Mutational analysis of a minibinder against a DUF3791 domain-containing protein

The target was a DUF3791 domain-containing protein from Bacteroidales.

Target sequence: MSKDIVDFVTYCIGNLARRLNLSAGEVYRMLKDSGILSEYIVPSYDVLHTFSKEYLMEDLIEYMREKGVLIFMKQPHDEAYHAILEAKYSRIISEISEMHDVSIEQAMEIFYTSELLPLLEDGVADLHCRSDKYLAEEIWREFCEKKYREDDEHAFT

Starting minibinder: MSLKQLRERLKQSFKDIEIVKRFYKSGELSKAAAARLLPLIEKSIKDTRRMIKEKEENGETDDDDDN

The two are predicted to dock like this:
Amino acid sequence: MSKDIVDFVTYCIGNLARRLNLSAGEVYRMLKDSGILSEYIVPSYDVLHTFSKEYLMEDLIEYMREKGVLIFMKQPHDEAYHAILEAKYSRIISEISEMHDVSIEQAMEIFYTSELLPLLEDGVADLHCRSDKYLAEEIWREFCEKKYREDDEHAFT
Amino acid sequence: MSLKQLRERLKQSFKDIEIVKRFYKSGELSKAAAARLLPLIEKSIKDTRRMIKEKEENGETDDDDDN
Repeated sequence: MSKDIVDFVTYCIGNLARRLNLSAGEVYRMLKDSGILSEYIVPSYDVLHTFSKEYLMEDLIEYMREKGVLIFMKQPHDEAYHAILEAKYSRIISEISEMHDVSIEQAMEIFYTSELLPLLEDGVADLHCRSDKYLAEEIWREFCEKKYREDDEHAFT
Repeated sequence: MSLKQLRERLKQSFKDIEIVKRFYKSGELSKAAAARLLPLIEKSIKDTRRMIKEKEENGETDDDDDN
């Protein structure tokens, strides 16, 4: 990565951080984890650096929304939306407990450590429209897969 | 932006289209990146042409094409 591209990347991160009211580290992680940094910003440097700051920032923010990294930060949801989600979370936890014969405390731990939860909180793809049983099964499957990976830690190559 | 600067922006926009075509053909840009860049460039062209027309209708010739 050339010095000019590094300068452009730090320029993008700094301007995004100020506009989104986030730290530079948070913006970096969002761009890296979404693939926008490695698959768009860096390979598109020859074009993107020719745009004004306003065009560039509007484009990058919209791309971050499309990738789902800004849903929570962009859309202030009303109390009814949060109440619906909280009620749904309670039902999903109950389904985990009932379907797999684990305590409610264990079901809560499984739910709140799930990688699915951030997607639910951010409203990605209207996941709250999926059945409670379906989401409980997906969370349980994830939990089991994580436990398998942890058991296999020392021998993995 | 002066009329000269707007005309330079327009020239750069057409160069940007050629860069996207070349980098897509070479595999340096993904389909997703190219599909995003082309509408962005097209919006810039449309806006730049509108600004040029407005300045010409107002009689501006500041920094006309003596460069």

All structures and binding outcomes were computed predictions, and none came from measurement.

1. R9F/L37M/I41V caused a large predicted loss relative to its parent, the starting design. In that binder, R9 on helix 1 hydrogen-bonded to target T50. On helix 2, L37 lay against target Y40, S44, V47 and L48, and I41 against V47 and F51. Phenylalanine cannot supply arginine's hydrogen bonds, but the mutant had no reliable pose, and no single mutation could be blamed.

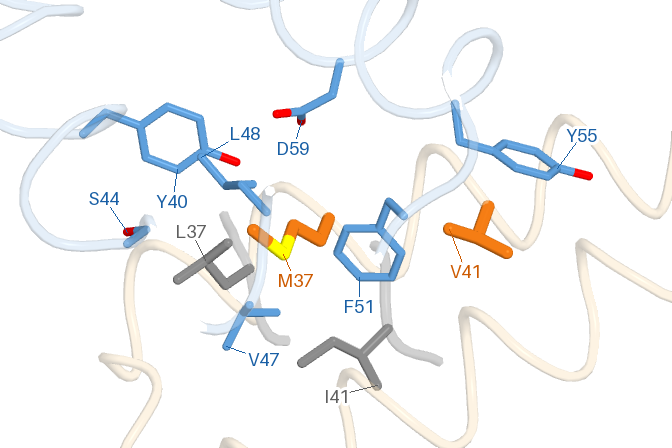
L37M and I41V near target Y40, V47, L48 and F51, with old side chains gray, new ones orange and target residues blue. Here and below, any dashes link polar atoms that lie close in one sampled model; a bond that most other predictions lack is treated as absent in the text.

2. R9E/Q12F/I41M ranked far lower than the parent. It replaced both binder residues R9 and Q12, which met target T50, and exchanged the branched I41 for a flexible side chain. Disruption around T50 was a plausible cause, although the new contacts could not be modelled with confidence.

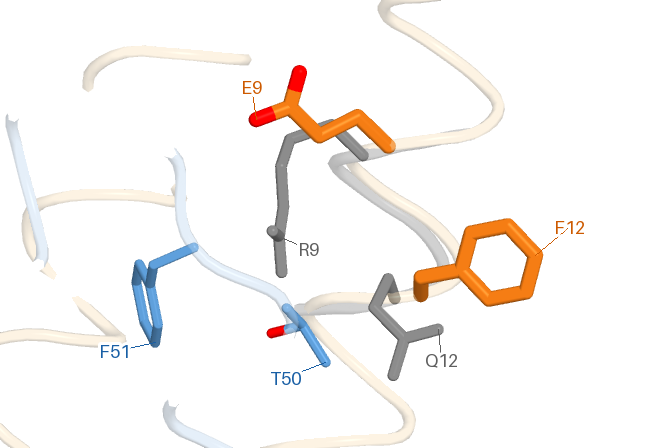
R9E and Q12F, superimposed on the parent's pose, beside target T50 and F51.

3. With L29M alone, predicted affinity decreased. This leucine in the binder's loop had rested on target P43 and S44, whereas the mutant's placement was uncertain. Both side chains are hydrophobic, which suggested that leucine's shape mattered.

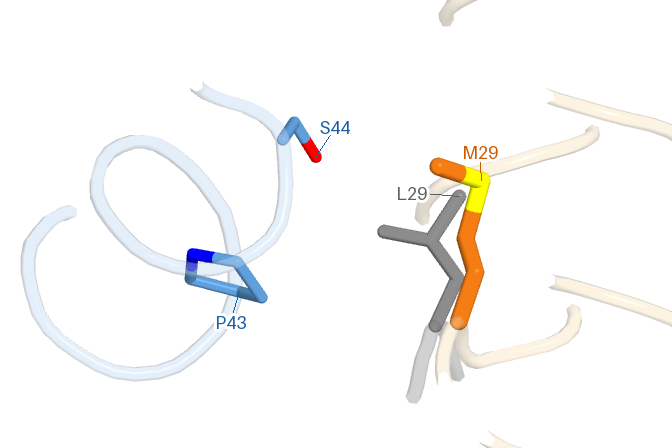
L29M beside target P43 and S44.

4. A32E left predicted affinity essentially unchanged. On binder helix 2, alanine had only grazed target Y63, while glutamate packed against it, hydrogen-bonded to it and formed a salt bridge with target K67. The added contacts brought no evident benefit, and the starting design remained the parent.

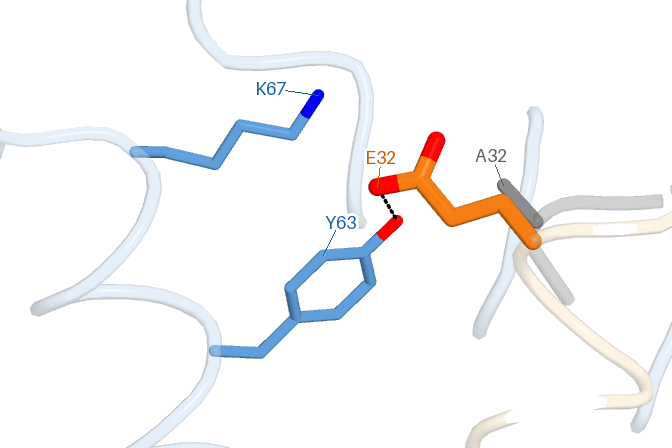
A32E with target Y63 and K67.

5. Q12K/A32V/L37Q was predicted to bind much more weakly. No dependable complex emerged. Placing a polar amide where binder L37 had met target V47 and L48 was probably unfavorable, but its effect could not be separated from those of the other mutations.

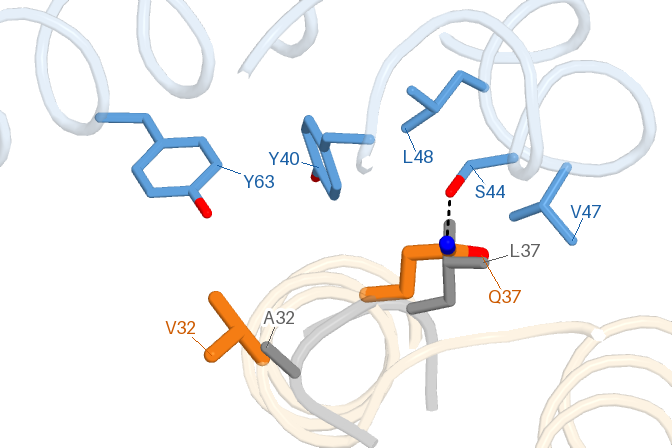
L37Q and A32V with target Y40, S44, V47, L48 and Y63.

6. L37F/L40I/S44G was inferior by the score. In the parent, binder L40 touched target F51 and D59, and binder S44 also touched F51. A ring at position 37 may have crowded the neighboring patch, and glycine may have loosened helix 2, but the pose was too uncertain to tell.

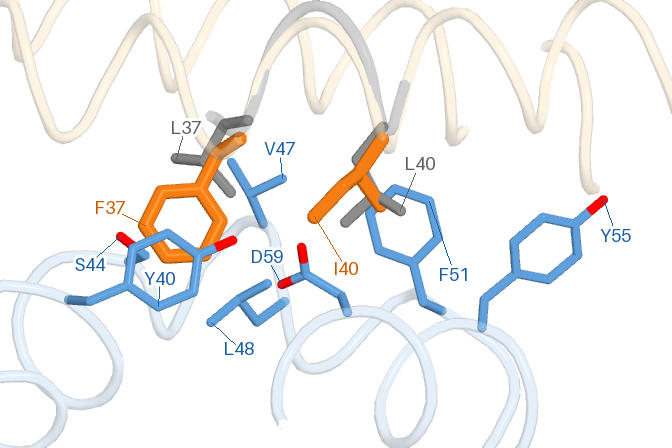
L37F and L40I, overlaid on the parent's pose, near target Y40, V47, F51 and D59.

7. P39T produced a large predicted gain and became the parent. Neither residue at this helix 2 position made a stable target contact. Elsewhere, binder V20 now reached target V47, binder K43 formed a salt bridge with target E58, and binder S44 met target Y55. Proline lacks the backbone amide hydrogen used in helical bonding, so its replacement probably let the helix sit better.

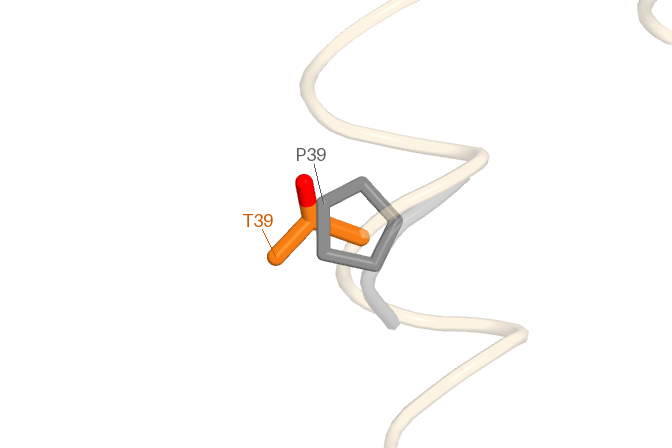
P39T, with no target residue near enough to be drawn.

8. Predicted affinity decreased sharply with R36Q. From binder helix 2, arginine had lain against target Y40 and Y63, hydrogen-bonded to the D59 backbone and formed salt bridges with D59 and E66. The mutant could not be placed reliably. Shorter and neutral, glutamine presumably could not span this aromatic and acidic site.

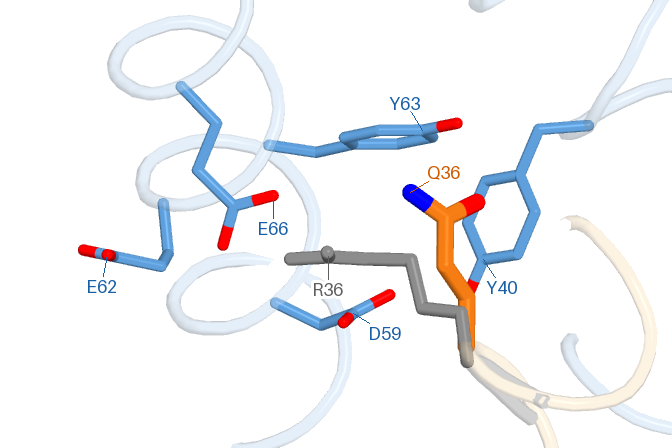
R36Q, superimposed on the parent's pose, among target Y40, D59, E62, Y63 and E66.

9. A32E/L40T/S44I ranked higher, and all three mutations were carried forward. Binder E32 again engaged target Y63 and K67. Binder T40 kept target F51, left Y55 and hydrogen-bonded to D59 instead of packing against it, while binder I44 offered more nonpolar surface than serine to F51 and Y55. Binder A33 and R36 gained packing on target Y40 and D59, respectively, and binder I41 lost target V47. Since A32E had been neutral in an earlier parent, the other two mutations were the likelier contributors, though neither was tested alone.

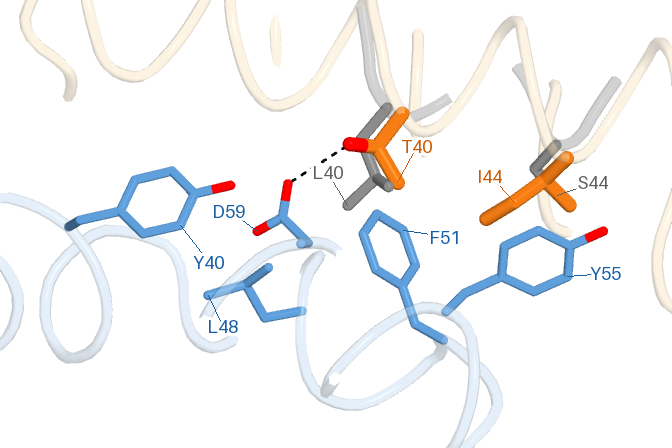
L40T and S44I with target Y40, L48, F51, Y55 and D59.

10. The D16N mutant was predicted to bind more tightly and replaced the parent. On binder helix 1, asparagine preserved aspartate's contact with target V47 and hydrogen bond to T50, although it no longer packed against T50 and binder V20 lost V47. The contacts did not explain the gain; removing a negative charge near target D46 may have helped.

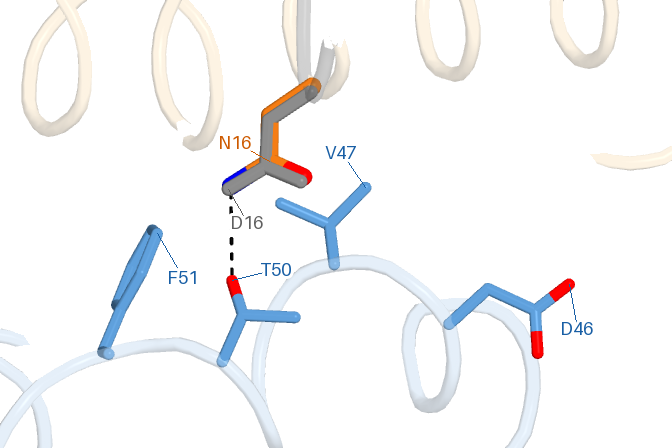
D16N beside target D46, V47, T50 and F51.

11. Q12Y/A33Y/I41L was far inferior by the score. The parent's Q12, A33 and I41 had touched target T50, Y40 and F51, respectively. Tyrosine may have been too large for the space alanine occupied, but with simultaneous mutations and no trustworthy pose this remained conjecture.

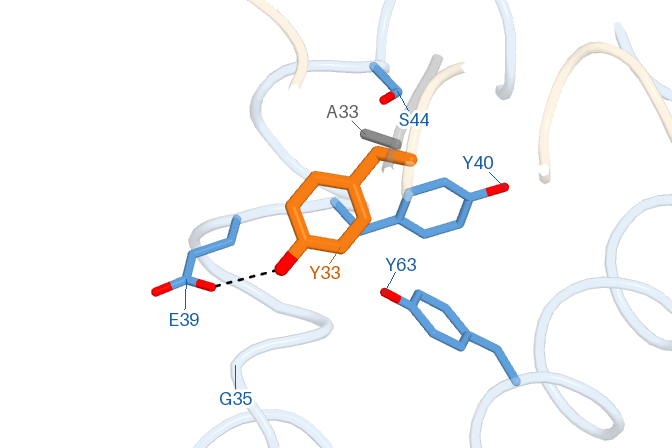
A33Y near target G35, E39, Y40, S44 and Y63.

12. A large predicted loss followed I44A. Binder I44 had spanned target F51 and Y55, whereas alanine reached only Y55, and binder D47 also stopped packing against that tyrosine. Even the earlier serine had touched both rings, suggesting that alanine fell short of an important contact with F51.

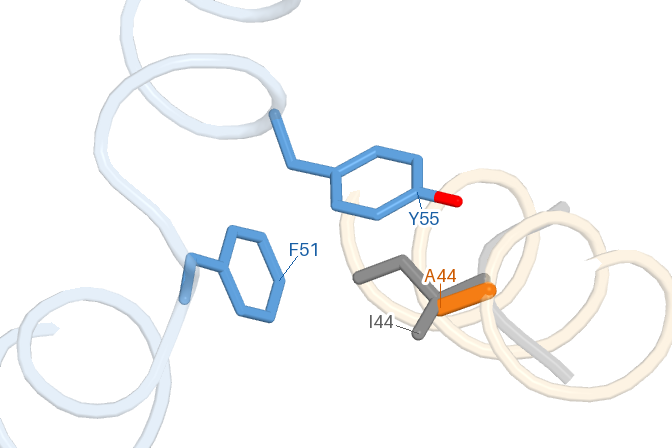
I44A with target F51 and Y55.

13. E60F ranked about level with the parent and was not retained. Neither glutamate nor phenylalanine at this binder loop position held a target contact, consistent with its indifference to such different chemistry.

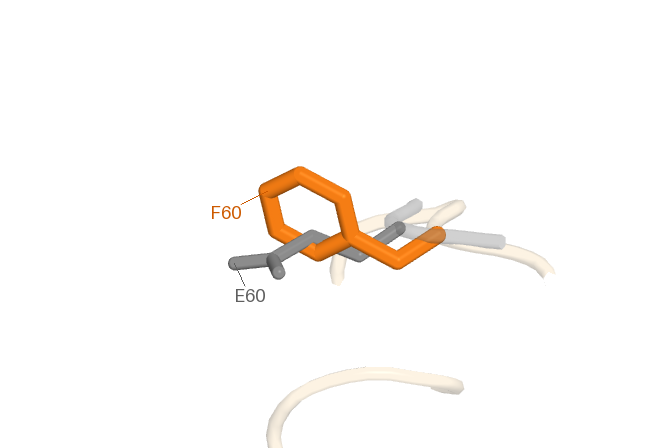
E60F, with no target residue within drawing distance.

14. For I19F/L29F/D47N, predicted affinity decreased greatly. Binder F19 added target D46 to the existing V47 contact, but binder F29 kept only target S44 and lost P43. Binder N47 still hydrogen-bonded to target Y55 without packing against it. Binder F23 and K43 also lost packing on target D46 and Y55, respectively. Poorer fit at several sites seemed likely, with no one mutation isolated.

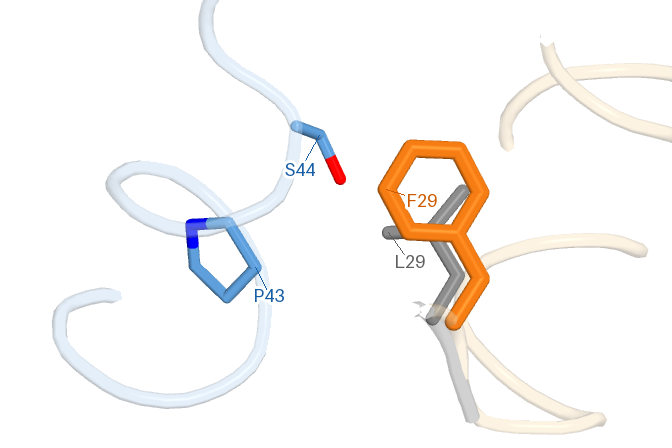
L29F beside target P43 and S44.

15. N16Q ranked far lower. Glutamine kept the contact with target V47 but lost the hydrogen bond to T50, which binder Q12 also ceased to touch. New contacts from binder V20 to target V47 and binder L37 to target F51 did not compensate. Aspartate and asparagine had both bonded to T50, so the extra methylene probably misplaced the amide.

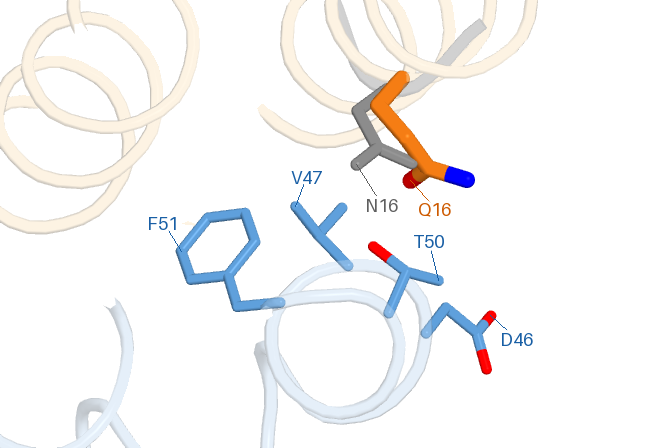
N16Q beside target D46, V47, T50 and F51.

16. L3I/F23D/K25A was predicted to bind more weakly. On binder helix 1, positions 3 and 25 had no lasting target contact before or after mutation. F23D, however, replaced a ring resting on target D46 with a nearby like charge. Lost packing and repulsion probably outweighed a new salt bridge from binder R22 to D46.

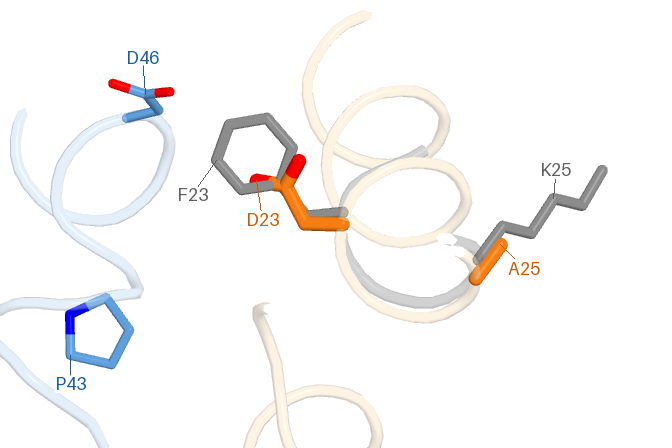
F23D and K25A with target P43 and D46.

The best design was the mutant of paragraph 10, which carried D16N/A32E/P39T/L40T/S44I. It ranked far higher than the starting design, and its interface was predicted with confidence.

Final sequence: MSLKQLRERLKQSFKNIEIVKRFYKSGELSKEAAARLLTTIEKIIKDTRRMIKEKEENGETDDDDDN

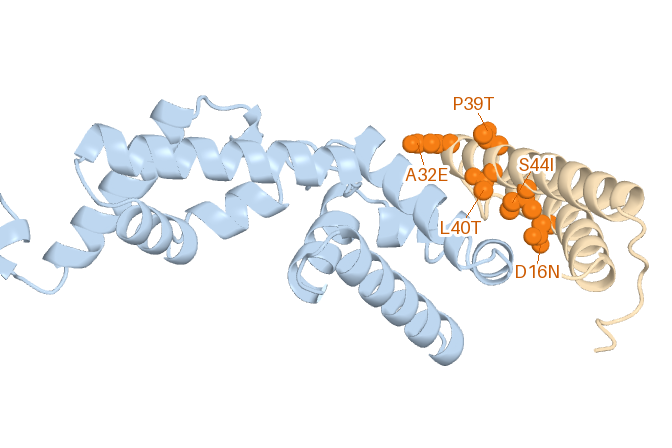
The final complex, with the target pale blue, the binder pale orange and side chains that differ from the start as orange spheres.

Overall, the predictions favored a proline-free helix 2 with aliphatic side chains facing the target: L37 against target Y40, S44, V47 and L48, I41 against F51, and I44 across F51 and Y55. Around these, the target's acids were best matched by binder R36 (to D59 and E66), K43 (to E58) and the hydroxyl of T40 (to D59). Binder A33 and D47 met target Y40 and Y55, while binder E32 engaged Y63 and K67 without a demonstrated benefit of its own. On the rest of the binder, the preferred residues were a short, neutral amide at 16 for target T50, phenylalanine at 23 against D46, and leucine at 29 over P43 and S44, supported by Q12 and I19.

Single mutations in the binder argued against proline at 39, glutamine at 16 or 36, alanine at 44 and methionine at 29. Combined mutations suggested, less firmly, avoiding an acid at 23, a bulky residue at 33 and replacements for L37 or I41.